Interviewer: The target is a bacterial guanylate kinase: MIIISGPSTIGKNPLIYKICETYDFKYVKPCTTRTIRSEEVNGRDYDFFTQLEFQSKIKSKEIIEWDYCLENYYGYMFRFPGKENQITHGLSRMALRIKSKYPNEITTIFLMPKDSEGIFNTIKKIYSGKALVLRQSLIEEEICHSFLFDEVFTVNNSVFDLLNDKRMIEILSRKKK

The starting minibinder is: MSEEEKKEYREFQIENLKKAIEMFTKYYEDYKASGGEDVEIVAKGEGAELFIEAAKKKLAEVQ

Here is the predicted structure of the unmutated complex.
């Protein structure tokens, strides 16, 4: 399984959907308690739960891998290490924790912004106050974690340019043992 | 990549690995000091010690 991490707004979901269109990969959606956005669809991008529902699923062991970030839960309704043709996304510390448990079955990919100021300027247009501070802190955290990932790809203009990268093509075309 | 670009990338790696060590150390210290009631402190603190060691090892390899 591939786990993609990277700063908010870098384009993780569009890249994953394009990978699934071009290669024999299947997207496996995470779940979260954060409020669904206008462009998102429940059961497509995430499974969206209330905090009480999420906590109940932790207790019942329907959710094993989870984290808490931005005043919300994030996790998975499926079991790791999954299948070699599966792809998901997650917080950088979730990806690292899951990799440490399944080092031979999980490939971690971090999407690094070439210009972190561009990402910070984008979130300043969307968020203010405490929400902005929390998201800035998360972006800094994830960039700091990035060099513990198996692969780091720099995004210059568009995440879709990575589909022309020789190393990315090798990863996506590679047969698992 | 040019030799200048390779050097800049290595310096960027070193800078971020040092920041990662500091950040994971803070998460671990906050976790140890906590009563285990703050879900975010617990989530950040679990595994932090292993990530400190991984980051130190990686830093030594790239310096």
């Amino acid at each position: 399984m591939i786990i993609i991490s990277g700063p908010s707004t870098i384009g993780k979901n569009p890249l994953i959907y394009k990978i699934c269109e071009t290669y024999d990969f299947k997207y496996v959606k995470p779940c979260t308690t954060r409020t669904i956005r206008s462009e998102e669809v429940n059961g497509r991008d995430y499974d969206f739960f209330t905090q009480l529902e999420f906590q109940s699923k932790i207790k019942s062991k329907e959710i094993i891998e989870w984290d808490y970030c931005l005043e919300n839960y994030y996790g998975y309704m499926f079991r790791f290490p999954g299948k070699e043709n599966q792809i998901t996304h997650g917080l950088s510390r979730m990806a690292l924790r899951i990799k440490s448990k399944y080092p031979n079955e999980i490939t971690t990919i971090f999407l690094m912004p070439k210009d972190s100021e561009g990402i910070f300027n984008t979130i300043k247009k969307i968020y203010s106050g405490k929400a902005l501070v929390l998201r800035q802190s998360l972006i800094e955290e994830e960039i700091c974690h990035s060099f513990l990932f198996d692969e780091v790809f720099t995004v210059n203009n568009s995440v879709f340019d990575l589909l022309n990268d020789k190393r990315m093509i090798e990863i996506l075309s590679r047969k698992k043992k | 990549m040019s030799e200048e670009e390779k050097k800049e990338y290595r310096e960027f790696q070193i800078e971020n690995l040092k920041k990662a060590i500091e950040m994971f150390t803070k998460y671990y210290e906050d976790y140890k000091a906590s009563g285990g009631e703050d879900v975010e402190i617990v989530a950040k603190g679990e595994g932090a010690e292993l990530f400190i060691e991984a980051a130190k090892k990686k830093l030594a390899e790239v310096q």

Designer: Every structure and binding effect here is computed, not measured.

Interviewer: In the first trial, does V39P make the predicted association less stable?

Designer: No, predicted stability is about the same. Binder position 39, in helix 2, rests against the target's W66, Y68 and Y73, and proline keeps those contacts. A compact nonpolar side chain of either kind seems to suit this aromatic patch. V39 stays.

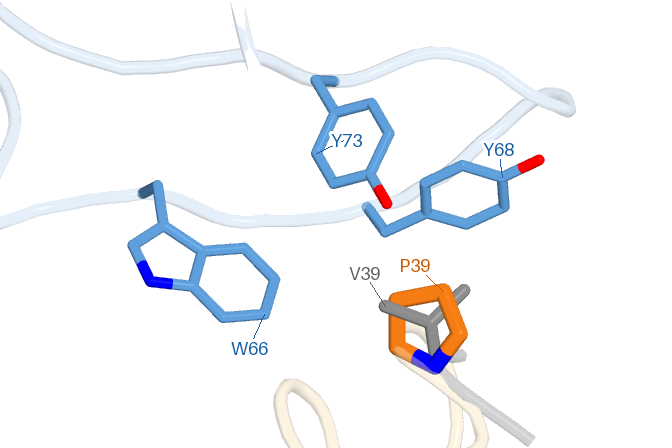
V39P beside target W66, Y68 and Y73, with the old side chain gray, the new one orange and target residues blue. These views use one predicted model apiece and draw its polar contacts as dashes; only those that persist from model to model count as bonds in the text.

Interviewer: Suppose someone swapped in L17A and E46K. Would that be an upgrade for binding?

Designer: No, a predicted downgrade. In helix 1, A17 still touches target F147, but binder Y9, F12 and Q13 lose it, while A20 and A55 pick it up. In the binder's loop, E46 only grazes target R97. K46 hydrogen-bonds to the backbone of target W66 but puts a positive charge beside R97. Repulsion or the rearrangement around F147 could be responsible, and neither edit is kept.

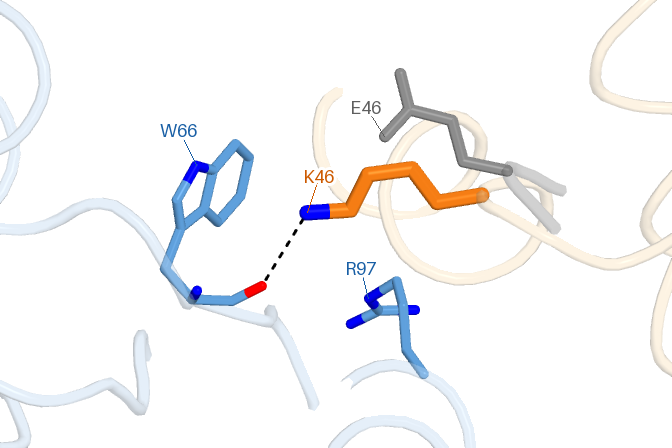
E46K with target W66 and R97.

Interviewer: If F24L and V39P were adopted, would they be worth keeping?

Designer: No, predicted binding declines. F24 in helix 1 lies against target H145, which leucine hardly reaches. P39 holds target W66 and Y68 but not Y73, and contacts with target M112, R93 and L148 drop away elsewhere. Since V39P alone is neutral, losing the ring at 24 probably costs something in this setting.

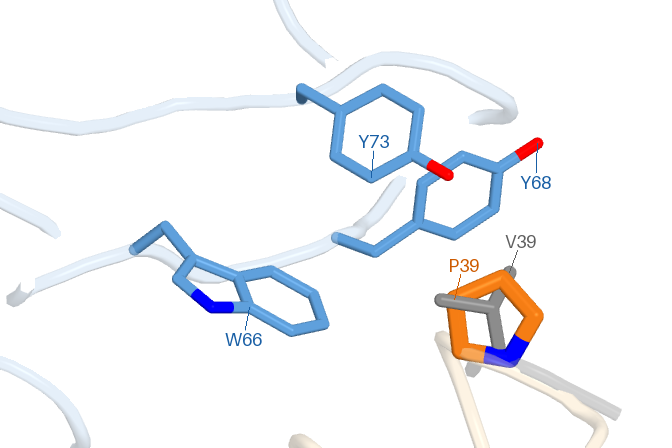
V39P with target W66, Y68 and Y73.

Interviewer: If the current lead acquires F24L and A43E, which direction does binding move?

Designer: Sharply downward, by the prediction. L24 again falls short of target H145. A43, in helix 2, sits against target D67 and makes a backbone hydrogen bond to R97. Glutamate gives up both, touches W66 and brings a negative charge near D67. That repulsion plausibly adds to the cost of F24L. The starting design remains the current lead.

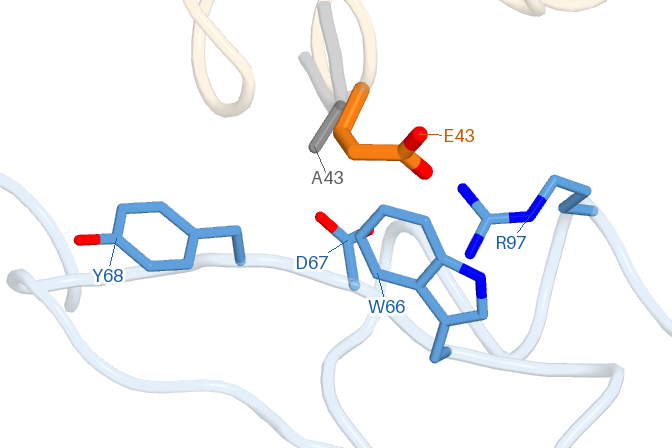
A43E with target W66, D67, Y68 and R97.

Interviewer: Do Y9I, Q13F and M23E together make the association less stable?

Designer: Yes, it is predicted to be far less stable. All are in helix 1, where Y9 and Q13 meet target F147 and M23 meets E141 and C144. The variant cannot be placed reliably on the target, so its new contacts are unknown. A glutamate beside E141 could be repelled, but the edits can't be separated, and all are dropped.

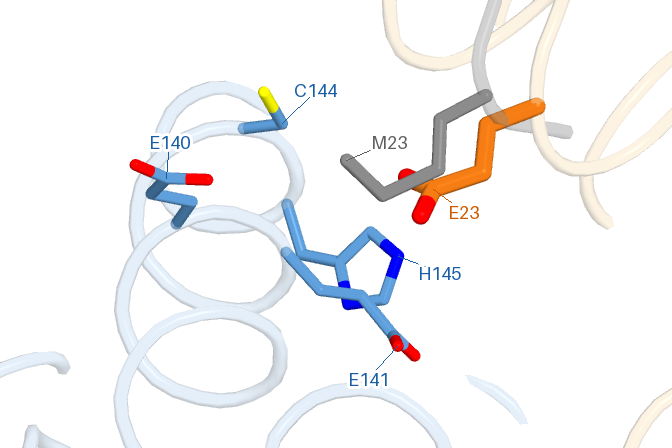
M23E with target E140, E141, C144 and H145.

Interviewer: Would swapping in F12V, N16F and F24Q be an upgrade?

Designer: No, a large predicted downgrade. Along helix 1, F12 covers target M112 and F147, whereas valine only skims F147. F16 adds target I143 to the asparagine's C144 and F147, and Q24 trades ring packing for a hydrogen bond to H145. Binder F51 also leaves target R97. The new contacts may not repay the loss of the original aromatic rings.

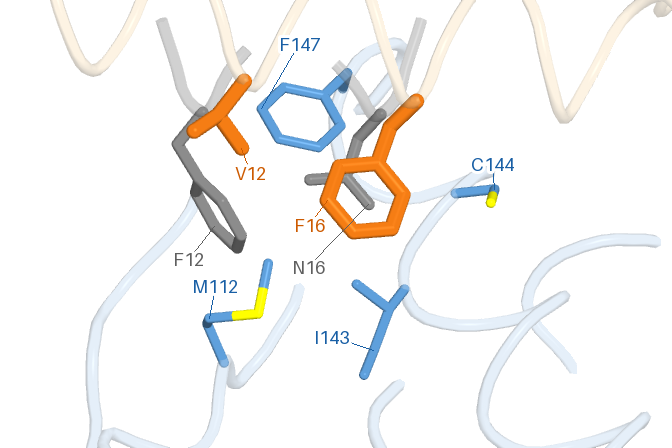
N16F and F12V with target M112, I143, C144 and F147.

Interviewer: Would Q13K with V39P be worth keeping?

Designer: Yes, predicted binding improves. K13 lies against target F147 as glutamine did, and P39 touches W66 and Y68 but loses Y73, so the contacts don't explain the gain. Lysine's long carbon chain can suit an aromatic face. With V39P neutral alone, the benefit probably comes from K13 or the pairing. Both enter the current lead.

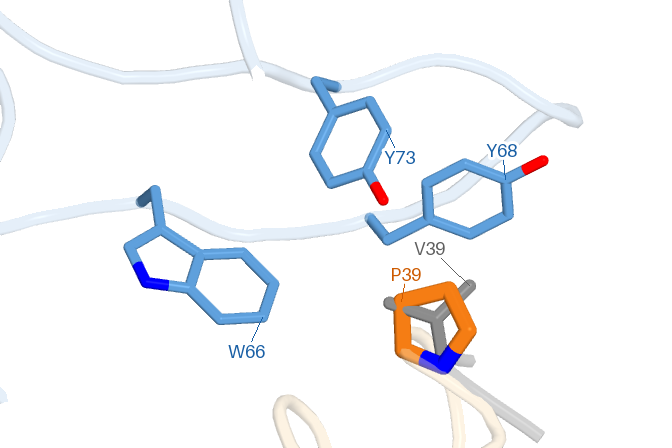
V39P with target W66, Y68 and Y73.

Interviewer: Where does binding go if the current lead acquires L17P and F51Y?

Designer: Steeply downward, in the model, and the binder shifts on the target. P17 still touches target F147, but binder Y9, F12 and K13 come off it. F51, in helix 3, sits against target L96 and R97, while Y51 meets H145 and L148 instead. Proline lacks the backbone hydrogen a helix needs and may distort helix 1, though the added hydroxyl could also contribute.

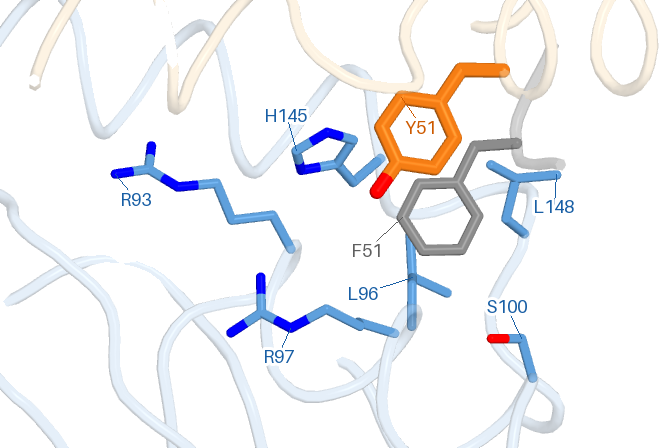
F51Y with target R93, L96, R97, S100, H145 and L148.

Interviewer: Does N16Q make the association less stable?

Designer: No, it is predicted to become more stable. N16 in helix 1 touches target C144 and F147. Glutamine, one carbon longer, keeps both and reaches I143, while binder A20 settles against C144. The extra reach probably improves the fit along this target helix, and glutamine also favors helices more than asparagine does. Q16 joins the current lead.

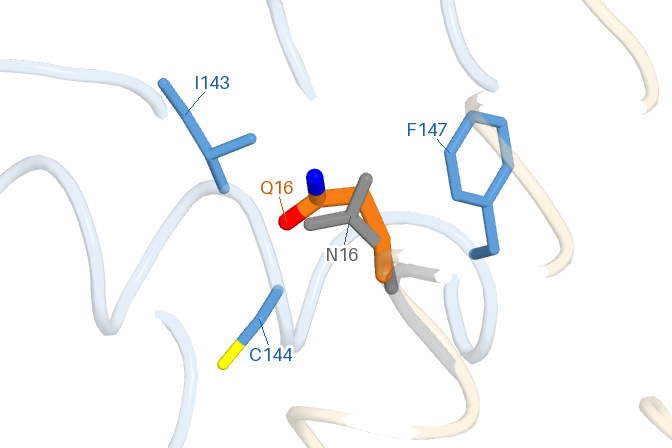
N16Q with target I143, C144 and F147.

Interviewer: Suppose E3P, F24L and Y28L went in together. An upgrade?

Designer: No, more of a wash in the prediction. Positions 3 and 28 of helix 1 have no lasting target contact before or after. F24 now meets target H145 and L148, whereas leucine only brushes H145, and binder A55 loses L148. So F24L can be tolerated in this combination despite the thinner packing. The current lead is unchanged.

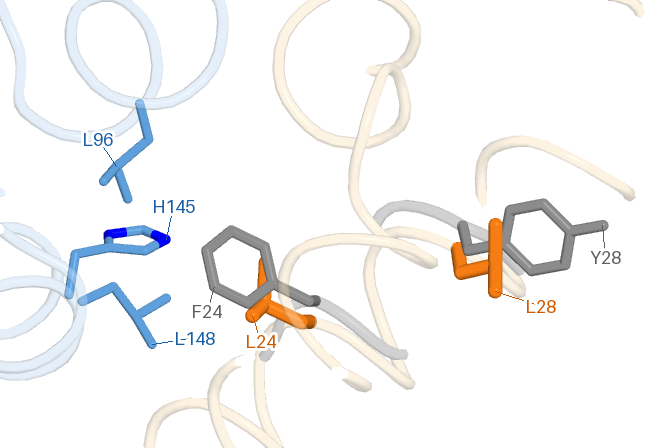
F24L and Y28L with target L96, H145 and L148.

Interviewer: If K13P were adopted, would it be worth keeping?

Designer: No, predicted binding declines a great deal. Proline still touches target F147, but binder Y9 loses that residue and Q16 loses I143. A new hydrogen bond from binder K58 to the F147 backbone doesn't compensate. Proline in the middle of helix 1 probably bends it and moves the neighboring side chains out of place. K13 stays.

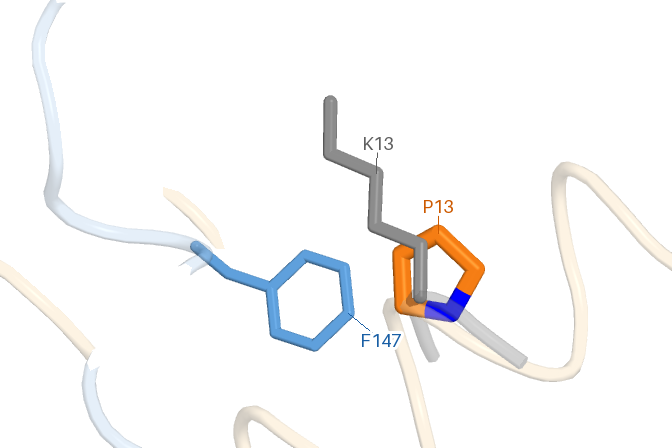
K13P with target F147.

Interviewer: Which way does binding move with A54Y?

Designer: Probably nowhere; the prediction stays flat. A54 in helix 3 only grazes target L148, and the much larger tyrosine does no more. Extra bulk seems to buy nothing when it finds no surface to cover, so alanine remains.

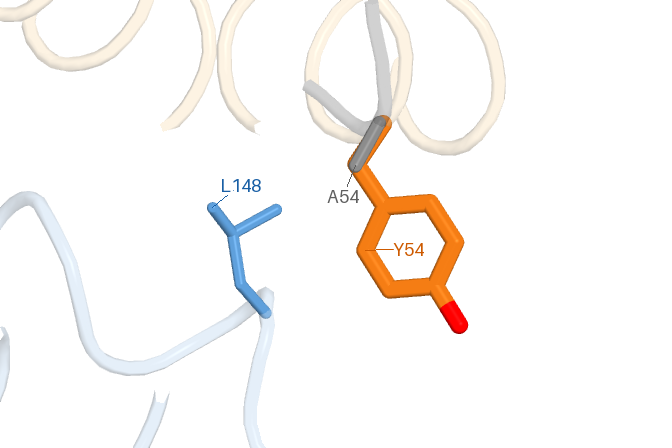
A54Y with target L148.

Interviewer: Do E22K, F24L and E46T make the association less stable?

Designer: No, computed stability is about the same. Position 22 in helix 1 stays clear of the target. L24 keeps target H145 but loses L148, and binder M23 gains H145. In the current lead, loop residue E46 forms a salt bridge with target R97, which threonine scarcely reaches. That bridge appears dispensable, at least in this company. None of these edits is adopted here.

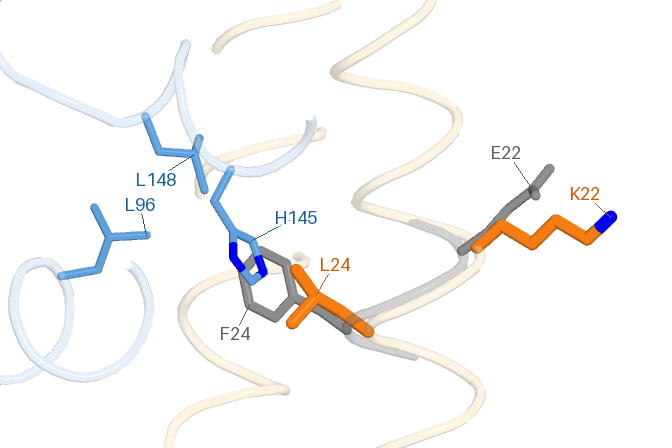
F24L and E22K with target L96, H145 and L148.

Interviewer: Would E40L, E46G and F51A be an upgrade?

Designer: No, a predicted downgrade. In helix 2, L40 adds target W66 to the glutamate's contact with Y68, though binder P39 loses Y68. G46 gives up the salt bridge to target R97, and A51 leaves L96 and R97 for a faint touch on L148. Binder F24 and Y27 lose contacts too. Removing the large ring at 51 is a plausible cause, but it isn't isolated.

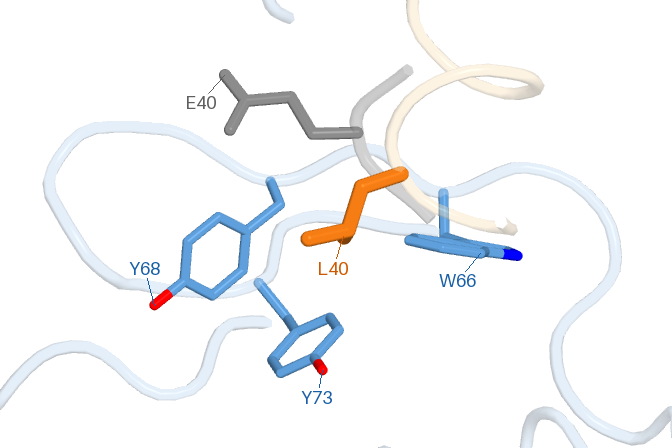
E40L with target W66, Y68 and Y73, the old binder laid onto the new pose.

Interviewer: Are E15K and M23L worth adopting?

Designer: Not especially; predicted binding barely changes. In helix 1, position 15 makes no regular target contact with either charge. L23 lies against target E141 and C144 just as methionine does, suggesting that a similar nonpolar side chain serves equally well. The current lead stands.

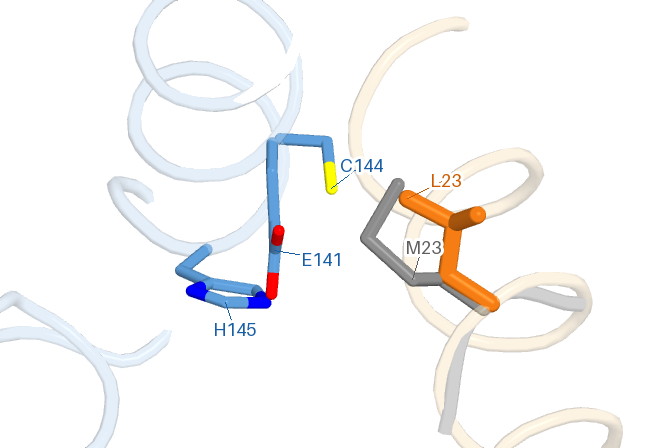
M23L with target E141, C144 and H145.

Interviewer: If the current lead acquires E29K and L50E, where does binding head?

Designer: It is expected to stay level. Position 29 in helix 1 remains away from the target. L50 in helix 3 has no persistent contact, while E50 hydrogen-bonds to target S100. Such a bond may do little more than replace bonds to water. Neither edit is kept.

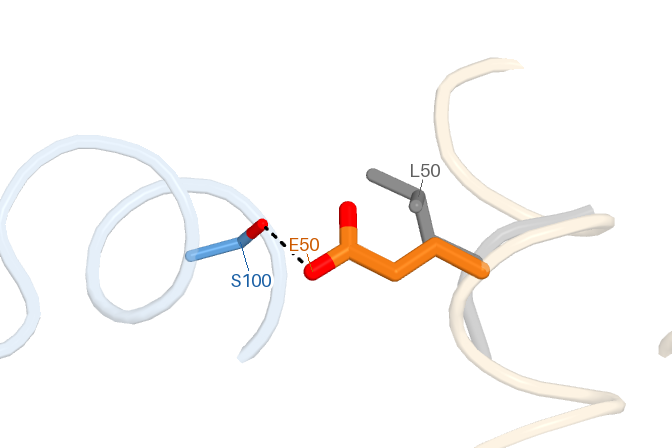
L50E with target S100.

Interviewer: Do Y27A, G35D and E46T make the association less stable?

Designer: No, the prediction is for a more stable association. Y27 in helix 1 rests on target E141 and hydrogen-bonds to it, and alanine loses both interactions. Loop position 35 stays off the target. T46 still lies against target R97, without the salt bridge. The contacts don't explain the gain, and no single edit can be credited. All three enter the current lead.

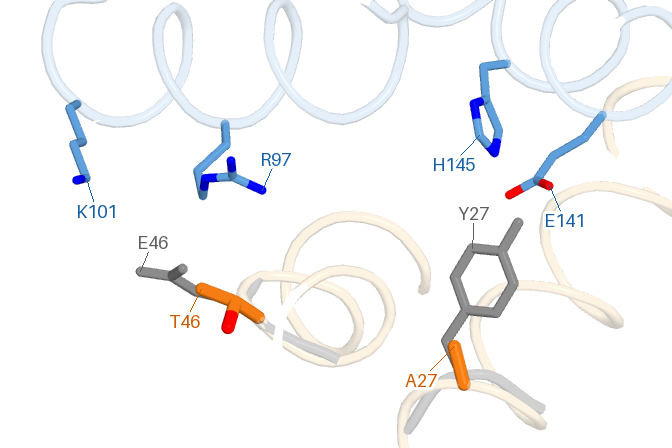
E46T and Y27A with target R97, K101, E141 and H145.

Interviewer: Which design comes out best overall?

Designer: The one carrying Q13K, N16Q, Y27A, G35D, V39P and E46T. It is predicted to bind far better than the start, with a confidently modelled interface.

Its sequence is: MSEEEKKEYREFKIEQLKKAIEMFTKAYEDYKASDGEDPEIVAKGTGAELFIEAAKKKLAEVQ

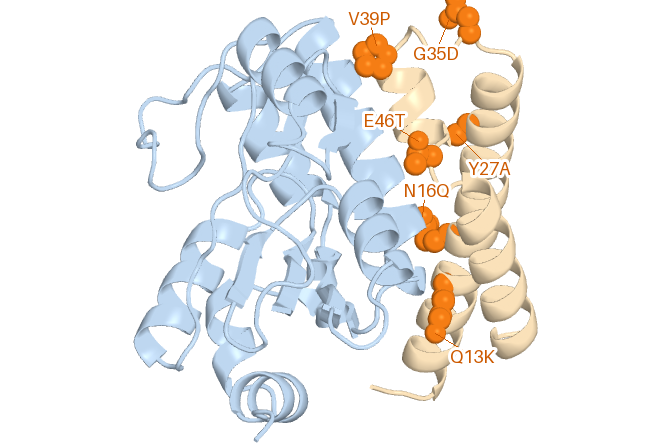
The final complex, with the target pale blue, the binder pale orange and side chains that differ from the start as orange spheres.

Interviewer: What does this target want from a binder?

Designer: The predictions favor an unbroken helix 1 that surrounds target F147 with aromatic rings and long carbon chains, from binder Y9, F12, K13, Q16 and L17. Glutamine at 16, reaching target I143, is the clearest single improvement. Further along, A20 fits against target C144, and methionine or leucine serves at 23, beside E141. F24 covers target H145 and L148, though leucine is tolerated in some combinations.

Elsewhere they favor valine or proline at binder 39 against target W66, Y68 and Y73, and a small, uncharged residue at 43 beside D67. Binder E40 meets target Y68, K44 meets R93 and A55 meets L148. Phenylalanine at 51, against target L96 and R97, looks worth preserving, although it is only ever changed alongside other edits.

They disfavor proline in the middle of helix 1. Also suspect, on evidence from combined edits, are a smaller side chain at 12 and like charges, meaning acids at binder 23 or 43 or lysine at 46. Polar contacts seem to count for less than close packing, since the best design does without both the Y27 hydrogen bond and the E46 salt bridge.